Mutations in a minibinder against Cas2

The target was the CRISPR-associated endoribonuclease Cas2 from Alphaproteobacteria.

Target sequence: MWIFVMFDLPVDTKAHAREATKFREFLLDQGFEKSQFSVYARFCNGKEQFETYMRRIEANLPQRGDIHVLSFTDRQYENIVRFSGQRKRRPKKNPDQLALF

Starting binder sequence: SNEEIYENLIALLILLLILLEEEGGPEEIQEKIIKVLHKVFVSFYKGKTEEVIKYLRKFMDMLRENFDEDDEEYQIVMSNAEKVLSMLESQ

Co-folded model of the target and the binder:
């Protein structure tokens, strides 16, 4: 199963920017991969591992901003890519190979 | 159903990320589009259907303003957004 973290963090002050950087670095330390500036993704082996990452994220939340954590199955991801797989679909940088477009 | 809407919102996110990776344009515009889609998810989680519709329409308007209607990835993203909007409005 996949876990995506989407966030909208303020960067209007040095303190807010520092908190946003700290949170991004925390996600990288937990093995998340940056997909876009405010969207990070990680593969999880199951619901129990997902709940572990949820608790870690909750313990490391910045003081301000909106953070949303999404989960979906490998089958859901594969079905989406199949419907969009027209000309140039690129696999993500996933060392496990393919099913994870 | 809410499960069906959620699955289509996940699809919309993944398709948007593919579009932005292929033809993202200015990074500032990409971030704004992602932020509006994030508000769609937050509003959906909170059960605020009228807010979901509002932000989804804003998301679709931003896509129209920033991509060519002949772009295939744009068409796919827009088609999925229209599907979600239709599901929400028919409740």

All structures and binding outcomes here were computed, and none came from an assay.

Design 1. The E7P/I10Y/L13R variant was predicted to bind less tightly than the starting binder. Neither could be placed reliably on the target, so contacts offered no explanation. All three mutations lay in the binder's first helix, which proline may have disturbed. The starting binder remained the template.

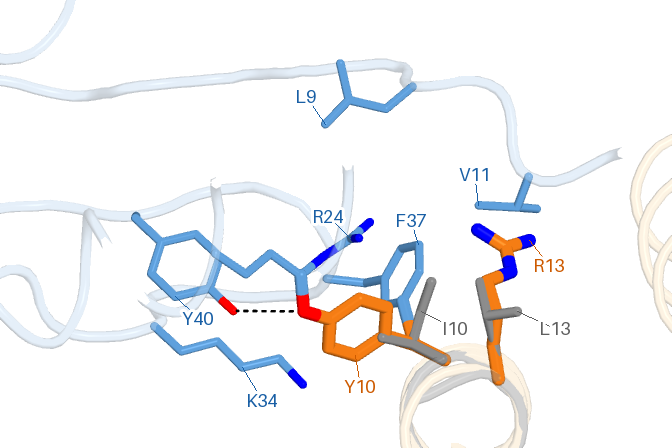
I10Y and L13R near target R24, K34, F37 and Y40, with the old binder laid onto the new pose; old side chains are gray, new ones orange and target residues blue. In every panel, a dashed line is a polar contact in that particular model; only those that persist from model to model count as bonds in the text.

Design 2. For the E21K/V42T variant, the predicted strength of binding grew. A defined complex now emerged: binder K21, in the first helix, lay against target F101, and binder T42, in the second, hydrogen-bonded to target H68. Lysine's long aliphatic stem can rest on an aromatic ring, and threonine adds a hydroxyl to a valine-like shape. Either could have helped, and both entered the template.

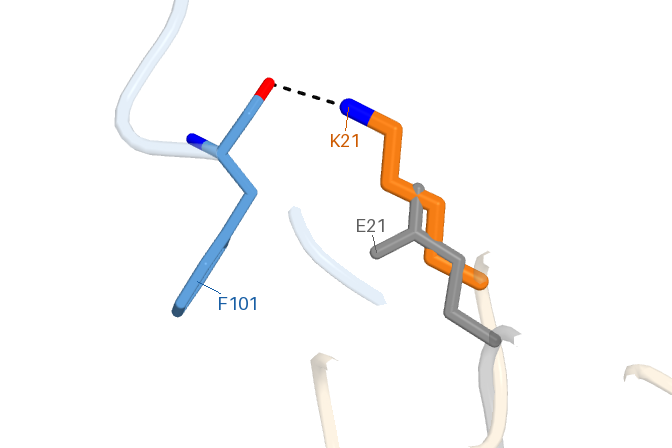
E21K with target F101.

Design 3. With L20M/Q30G, the binder ended up binding better in the model. Binder L20 had rested on target Q36, whereas M20 met the neighboring loop residue F37. Binder Q30 had hydrogen-bonded to target Q36, while G30 only grazed F37. The backbone of binder L17 gained a hydrogen bond to Q36, and binder E27 and I34 reached F37 as binder K35 left it. Closer enclosure of this ring may have outweighed the lost bond. Both mutations were carried forward.

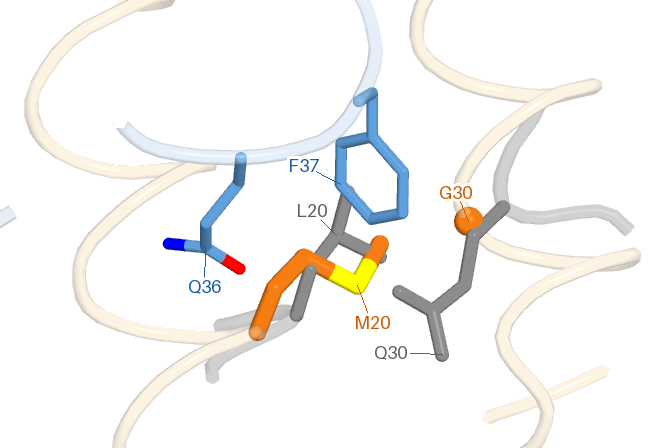
L20M and Q30G with target Q36 and F37.

Design 4. Against the template, K21L/T42R was predicted to make a far poorer binder. No dependable binding mode remained. Leucine replaced the lysine lying on target F101, and a long, charged arginine replaced the threonine bonded to target H68. Either substitution could have removed an anchor, and the pair was dropped.

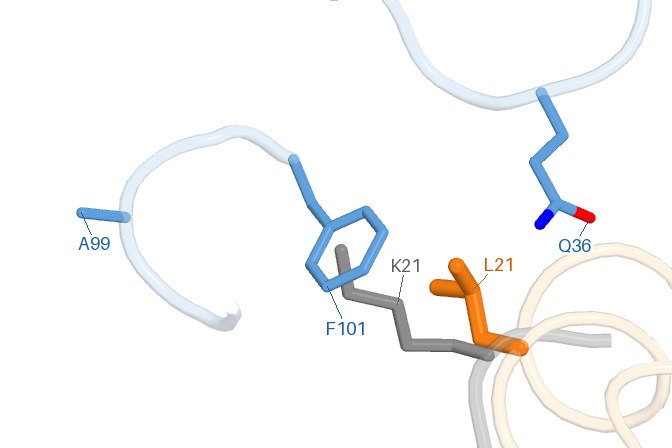
K21L with target Q36, A99 and F101.

Design 5. A11V/F41N/Y45K was computed to be strongly unfavorable for binding. Binder A11 had touched target I80, binder F41 had covered target M6, H68 and L70, and binder Y45 had leaned on H68. The variant's placement was uncertain. Exchanging two aromatic rings for polar groups plausibly uncovered these target strands, though the bulkier valine may also have mattered. The template stood.

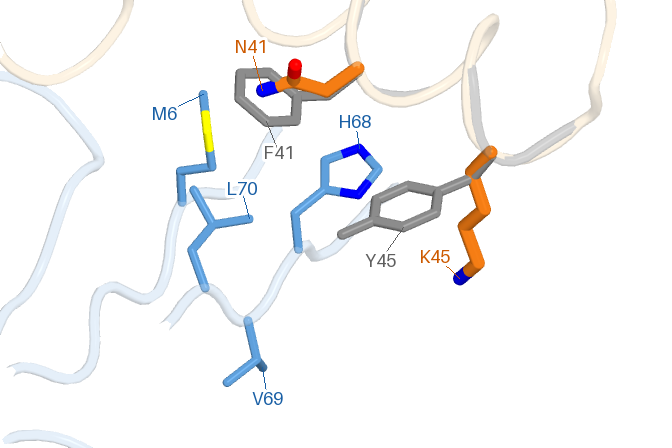
F41N and Y45K, laid onto the earlier pose, with target M6, H68, V69 and L70.

Design 6. Were the binder to take on L17Q/F41M/Y45T, the expected result would be a large loss of binding. Binder L17 had nestled against target F4 and Q36, and glutamine put an amide beside that phenylalanine. Methionine kept binder position 41 nonpolar, but both rings next to target H68 were gone. With no trustworthy complex, these effects could not be separated. None of the mutations was kept.

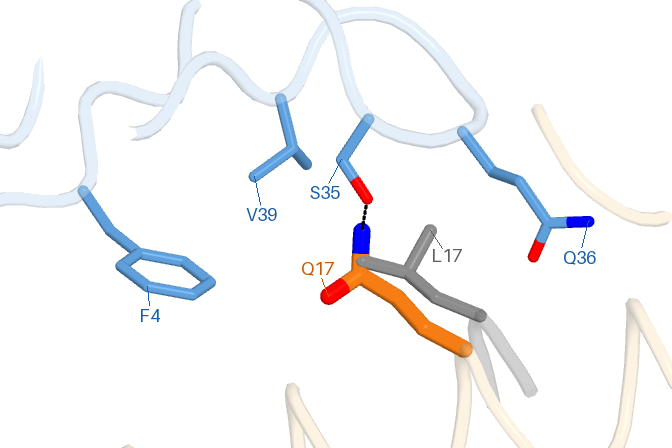
L17Q with target F4, S35, Q36 and V39.

Design 7. The E7D/I14L/M20E variant was predicted to bind far less tightly than the template. Binder E7 had made no lasting contact, but I14 had fitted against target F72, Y77 and I80, and binder M20 against target F37. The variant had no well-defined position. Altered branching at 14 or a carboxylate beside F37 may have spoiled the nonpolar fit. The template was retained.

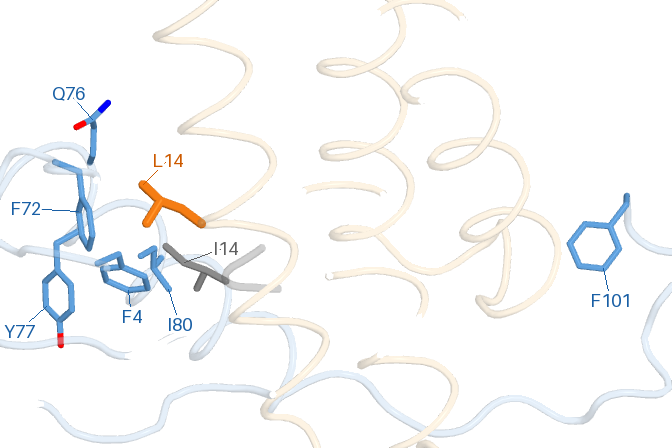
I14L with target F4, F72, Y77 and I80.

Design 8. For A11W/H38Y, the modelled strength of binding shrank sharply. Binder H38, in the second helix, had sat among target M6, F7, D8, D66 and H68 and hydrogen-bonded to the D66 backbone. Tyrosine may have been too large there, as may tryptophan where alanine had met target I80. The variant could not be docked convincingly and was discarded.

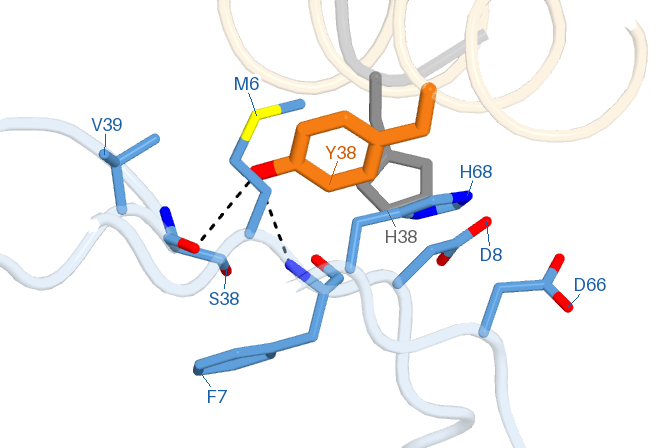
H38Y with target M6, F7, D8, D66 and H68.

Design 9. As for A11R/L17D/F41Q, the binder ended up far worse in predicted binding. Its orientation on the target became unclear. The replaced residues had met target I80, F4 and the M6/L70 patch, respectively. Charged or polar groups are costly to bury against such surfaces, which probably explained the decline. The template did not change.

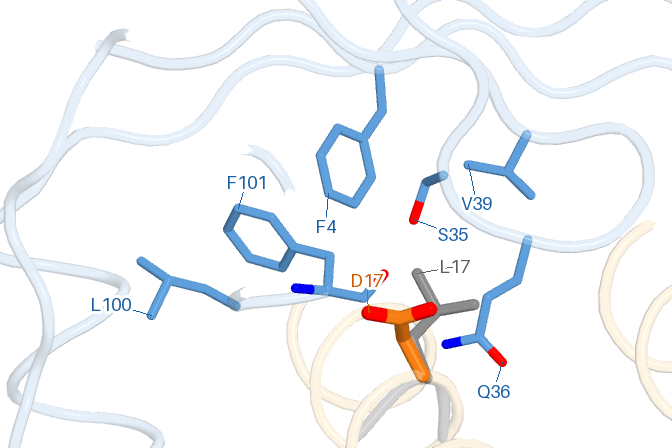
L17D, laid onto the earlier pose, with target F4, S35, Q36 and V39.

Design 10. Against the template, I34L/H38F was predicted to leave a much weaker binder. Binder I34 had rested on target F37 and V39, and leucine changed its shape. Phenylalanine at binder position 38 brought a larger ring with no way to hydrogen-bond to target D66. Crowding was a possible cause, but no reliable complex was available to confirm it. Neither mutation was adopted.

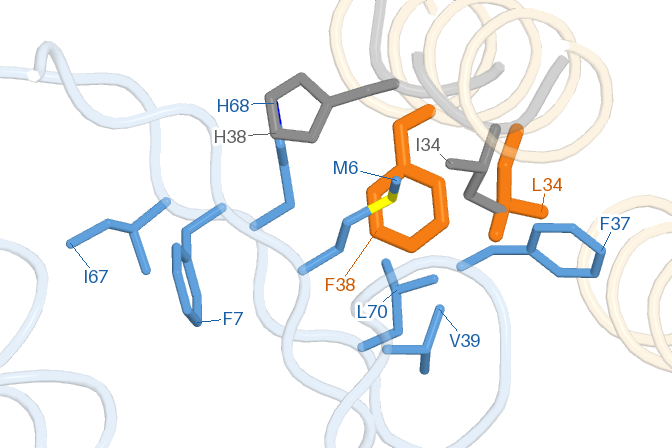
H38F and I34L with target M6, F7, F37, V39 and H68.

Design 11. E73S/I76M had essentially no effect on computed binding. In the binder's fourth helix, E73 had formed a salt bridge with target R89, whereas S73 hydrogen-bonded to target Q86. Binder M76 kept the isoleucine's contacts with target S84 and G85 and extended to Q86. Elsewhere, binder I34 lost touch with target V39. This region appeared to accept alternative contacts, and the template stayed.

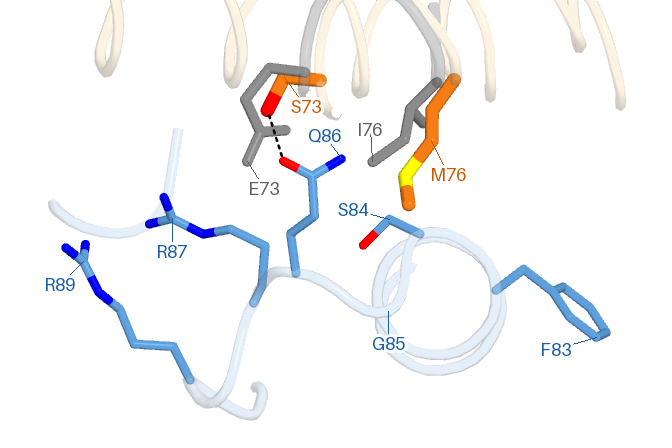
I76M and E73S with target S84, G85, Q86 and R89.

Design 12. Were the binder to carry E7Q/L15A/L17I, the prediction would be a steep loss of binding. Binder E7 had no persistent partner, but L15 had lain along target I80 and S84, a helical surface that alanine would cover poorly. Isoleucine at binder position 17 moved a branch nearer the backbone bonded to target Q36. No credible arrangement survived, suggesting that size and shape mattered even among nonpolar residues. The variant was set aside.

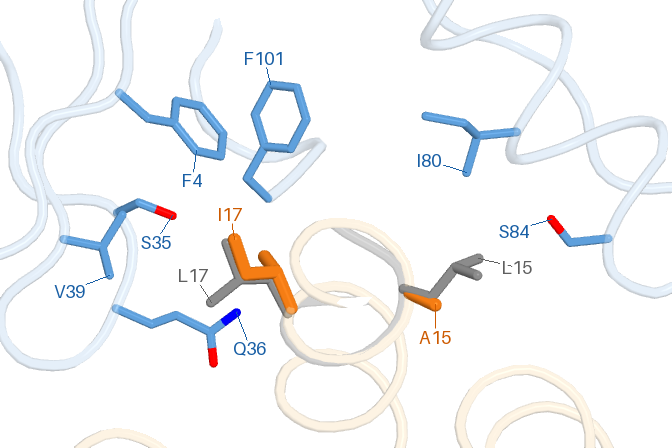
L17I and L15A, laid onto the earlier pose, with target F4, Q36, I80 and S84.

Design 13. The G30F/F41W variant was predicted to bind about as tightly as the template. Binder F30 brushed target Q36, where glycine had brushed F37. Binder W41 still covered target M6 and L70 but no longer H68. Binder I10 replaced Y6 against target L70, binder I18 reached target F101, and binder M20 shifted from target F37 to Q36, which lost its bond to the binder's L17 backbone. Gains and losses seemed to cancel, and the template was kept.

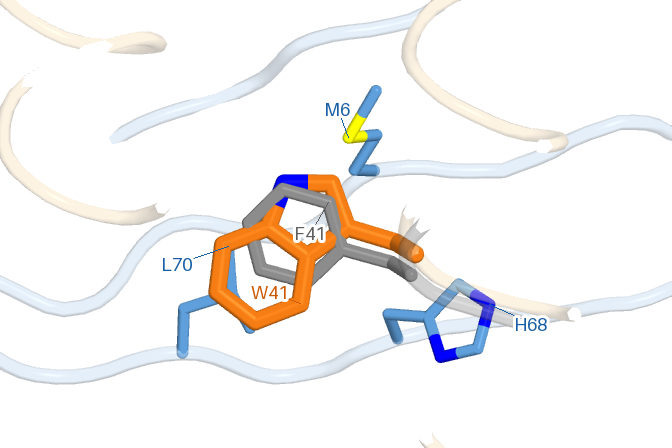
F41W with target M6, H68 and L70.

Design 14. For L15Q/K21E, the predicted strength of binding fell steeply. Glutamine put a polar group where binder L15 had met target I80, and glutamate restored the starting acid where binder K21 had met target F101. The complex became ill-defined. F101 ends the target sequence, so its terminal carboxylate might have repelled E21, although L15Q could equally have been responsible. Both were dropped.

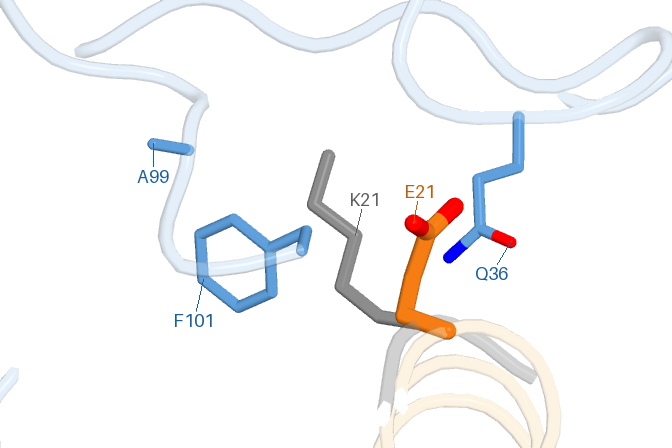
K21E, laid onto the earlier pose, with target Q36, A99 and F101.

Design 15. With A11E/K21R, the binder ended up binding much worse in the model. It no longer settled convincingly on the target. Glutamate brought bulk and charge to the spot facing target I80, a plausible cause. Arginine preserved the positive charge beside target F101, but its own effect remained unknown. The template was unchanged.

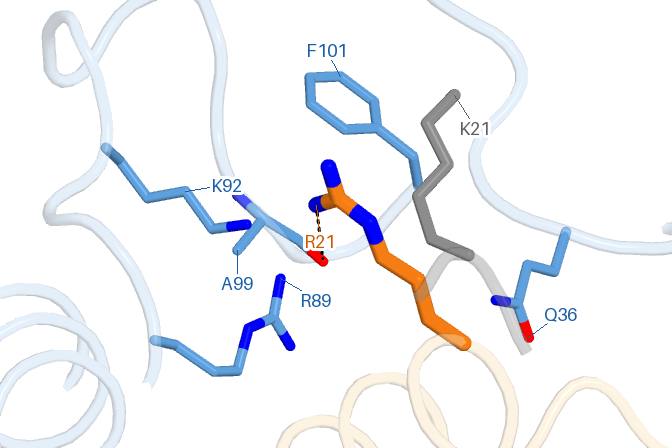
K21R with target Q36, R89, A99 and F101.

Design 16. Against the template, I18D/H38K/N80Q was predicted to give a far poorer binder. Binder I18 had only skimmed target Y77, V81, R89 and L100, and binder N80 had just reached target S84. The variant could not be positioned with any certainty. Lysine at binder position 38 might have paired with target D8 or D66, so its length or the new acid near nonpolar residues may have outweighed that attraction. Nothing was carried forward.

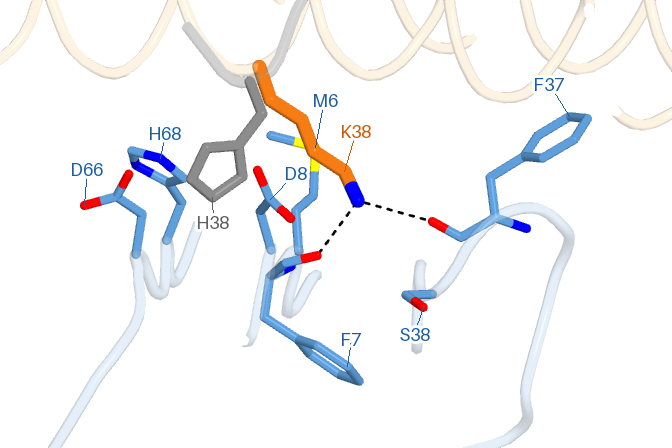
H38K with target M6, F7, D8, D66 and H68.

Design 17. G25V/E31M/H38T was computed to be strongly favorable for binding. Binder V25, in a loop, lightly touched target F37, where glycine had made no lasting contact. Binder M31 met the same ring as E31 had, now without a charge. Binder T38 stayed against target F7, D8 and D66 but gave up M6, H68 and the bond to the D66 backbone, while binder L17 gained target V39. A smaller residue at 38 and a more nonpolar rim around F37 may have let the helices seat better, though no mutation was tested alone. All three were kept.

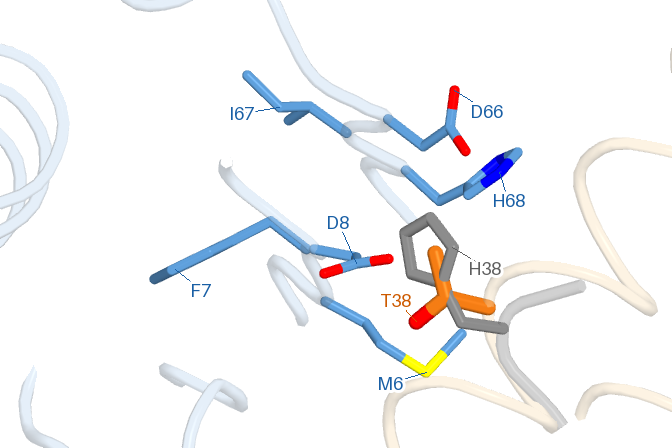
H38T with target M6, F7, D8, D66 and H68.

Design 17 was the best overall, with a confidently modelled interface and far better predicted binding than the start. It carried L20M/E21K/G25V/Q30G/E31M/H38T/V42T.

Final binder sequence: SNEEIYENLIALLILLLILMKEEGVPEEIGMKIIKVLTKVFTSFYKGKTEEVIKYLRKFMDMLRENFDEDDEEYQIVMSNAEKVLSMLESQ

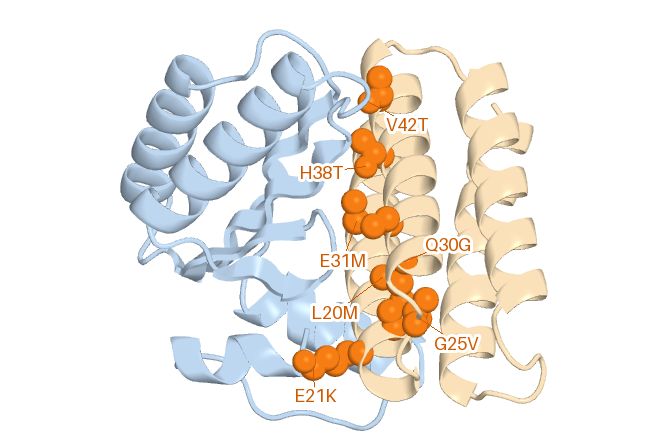
The whole final complex, with the target pale blue, the binder pale orange and side chains that differ from the start shown as orange spheres.

The predictions favored a largely nonpolar face on the binder's first two helices. Binder A11, I14 and L15 covered the target surface formed by F72, Y77 and I80, binder L17 met target F4, Q36 and V39, and binder M20, M31 and I34 surrounded target F37. An aromatic residue at binder position 41, phenylalanine or tryptophan, suited target M6 and L70. The favored polar residues were binder K21 against target F101, a compact T38 beside target D8 and D66, and T42 bonded to target H68. Binder positions 73 and 76, near target Q86, appeared more forgiving.

The predictions disfavored variants with anything larger than alanine at binder position 11, polar or charged groups at 15, 17, 18 or 41, or long or bulky side chains at 38 and 42. Even conservative swaps of I14, L17 and I34 appeared only in variants predicted to bind much worse. Because every design combined mutations, these preferences remained inferences about individual positions.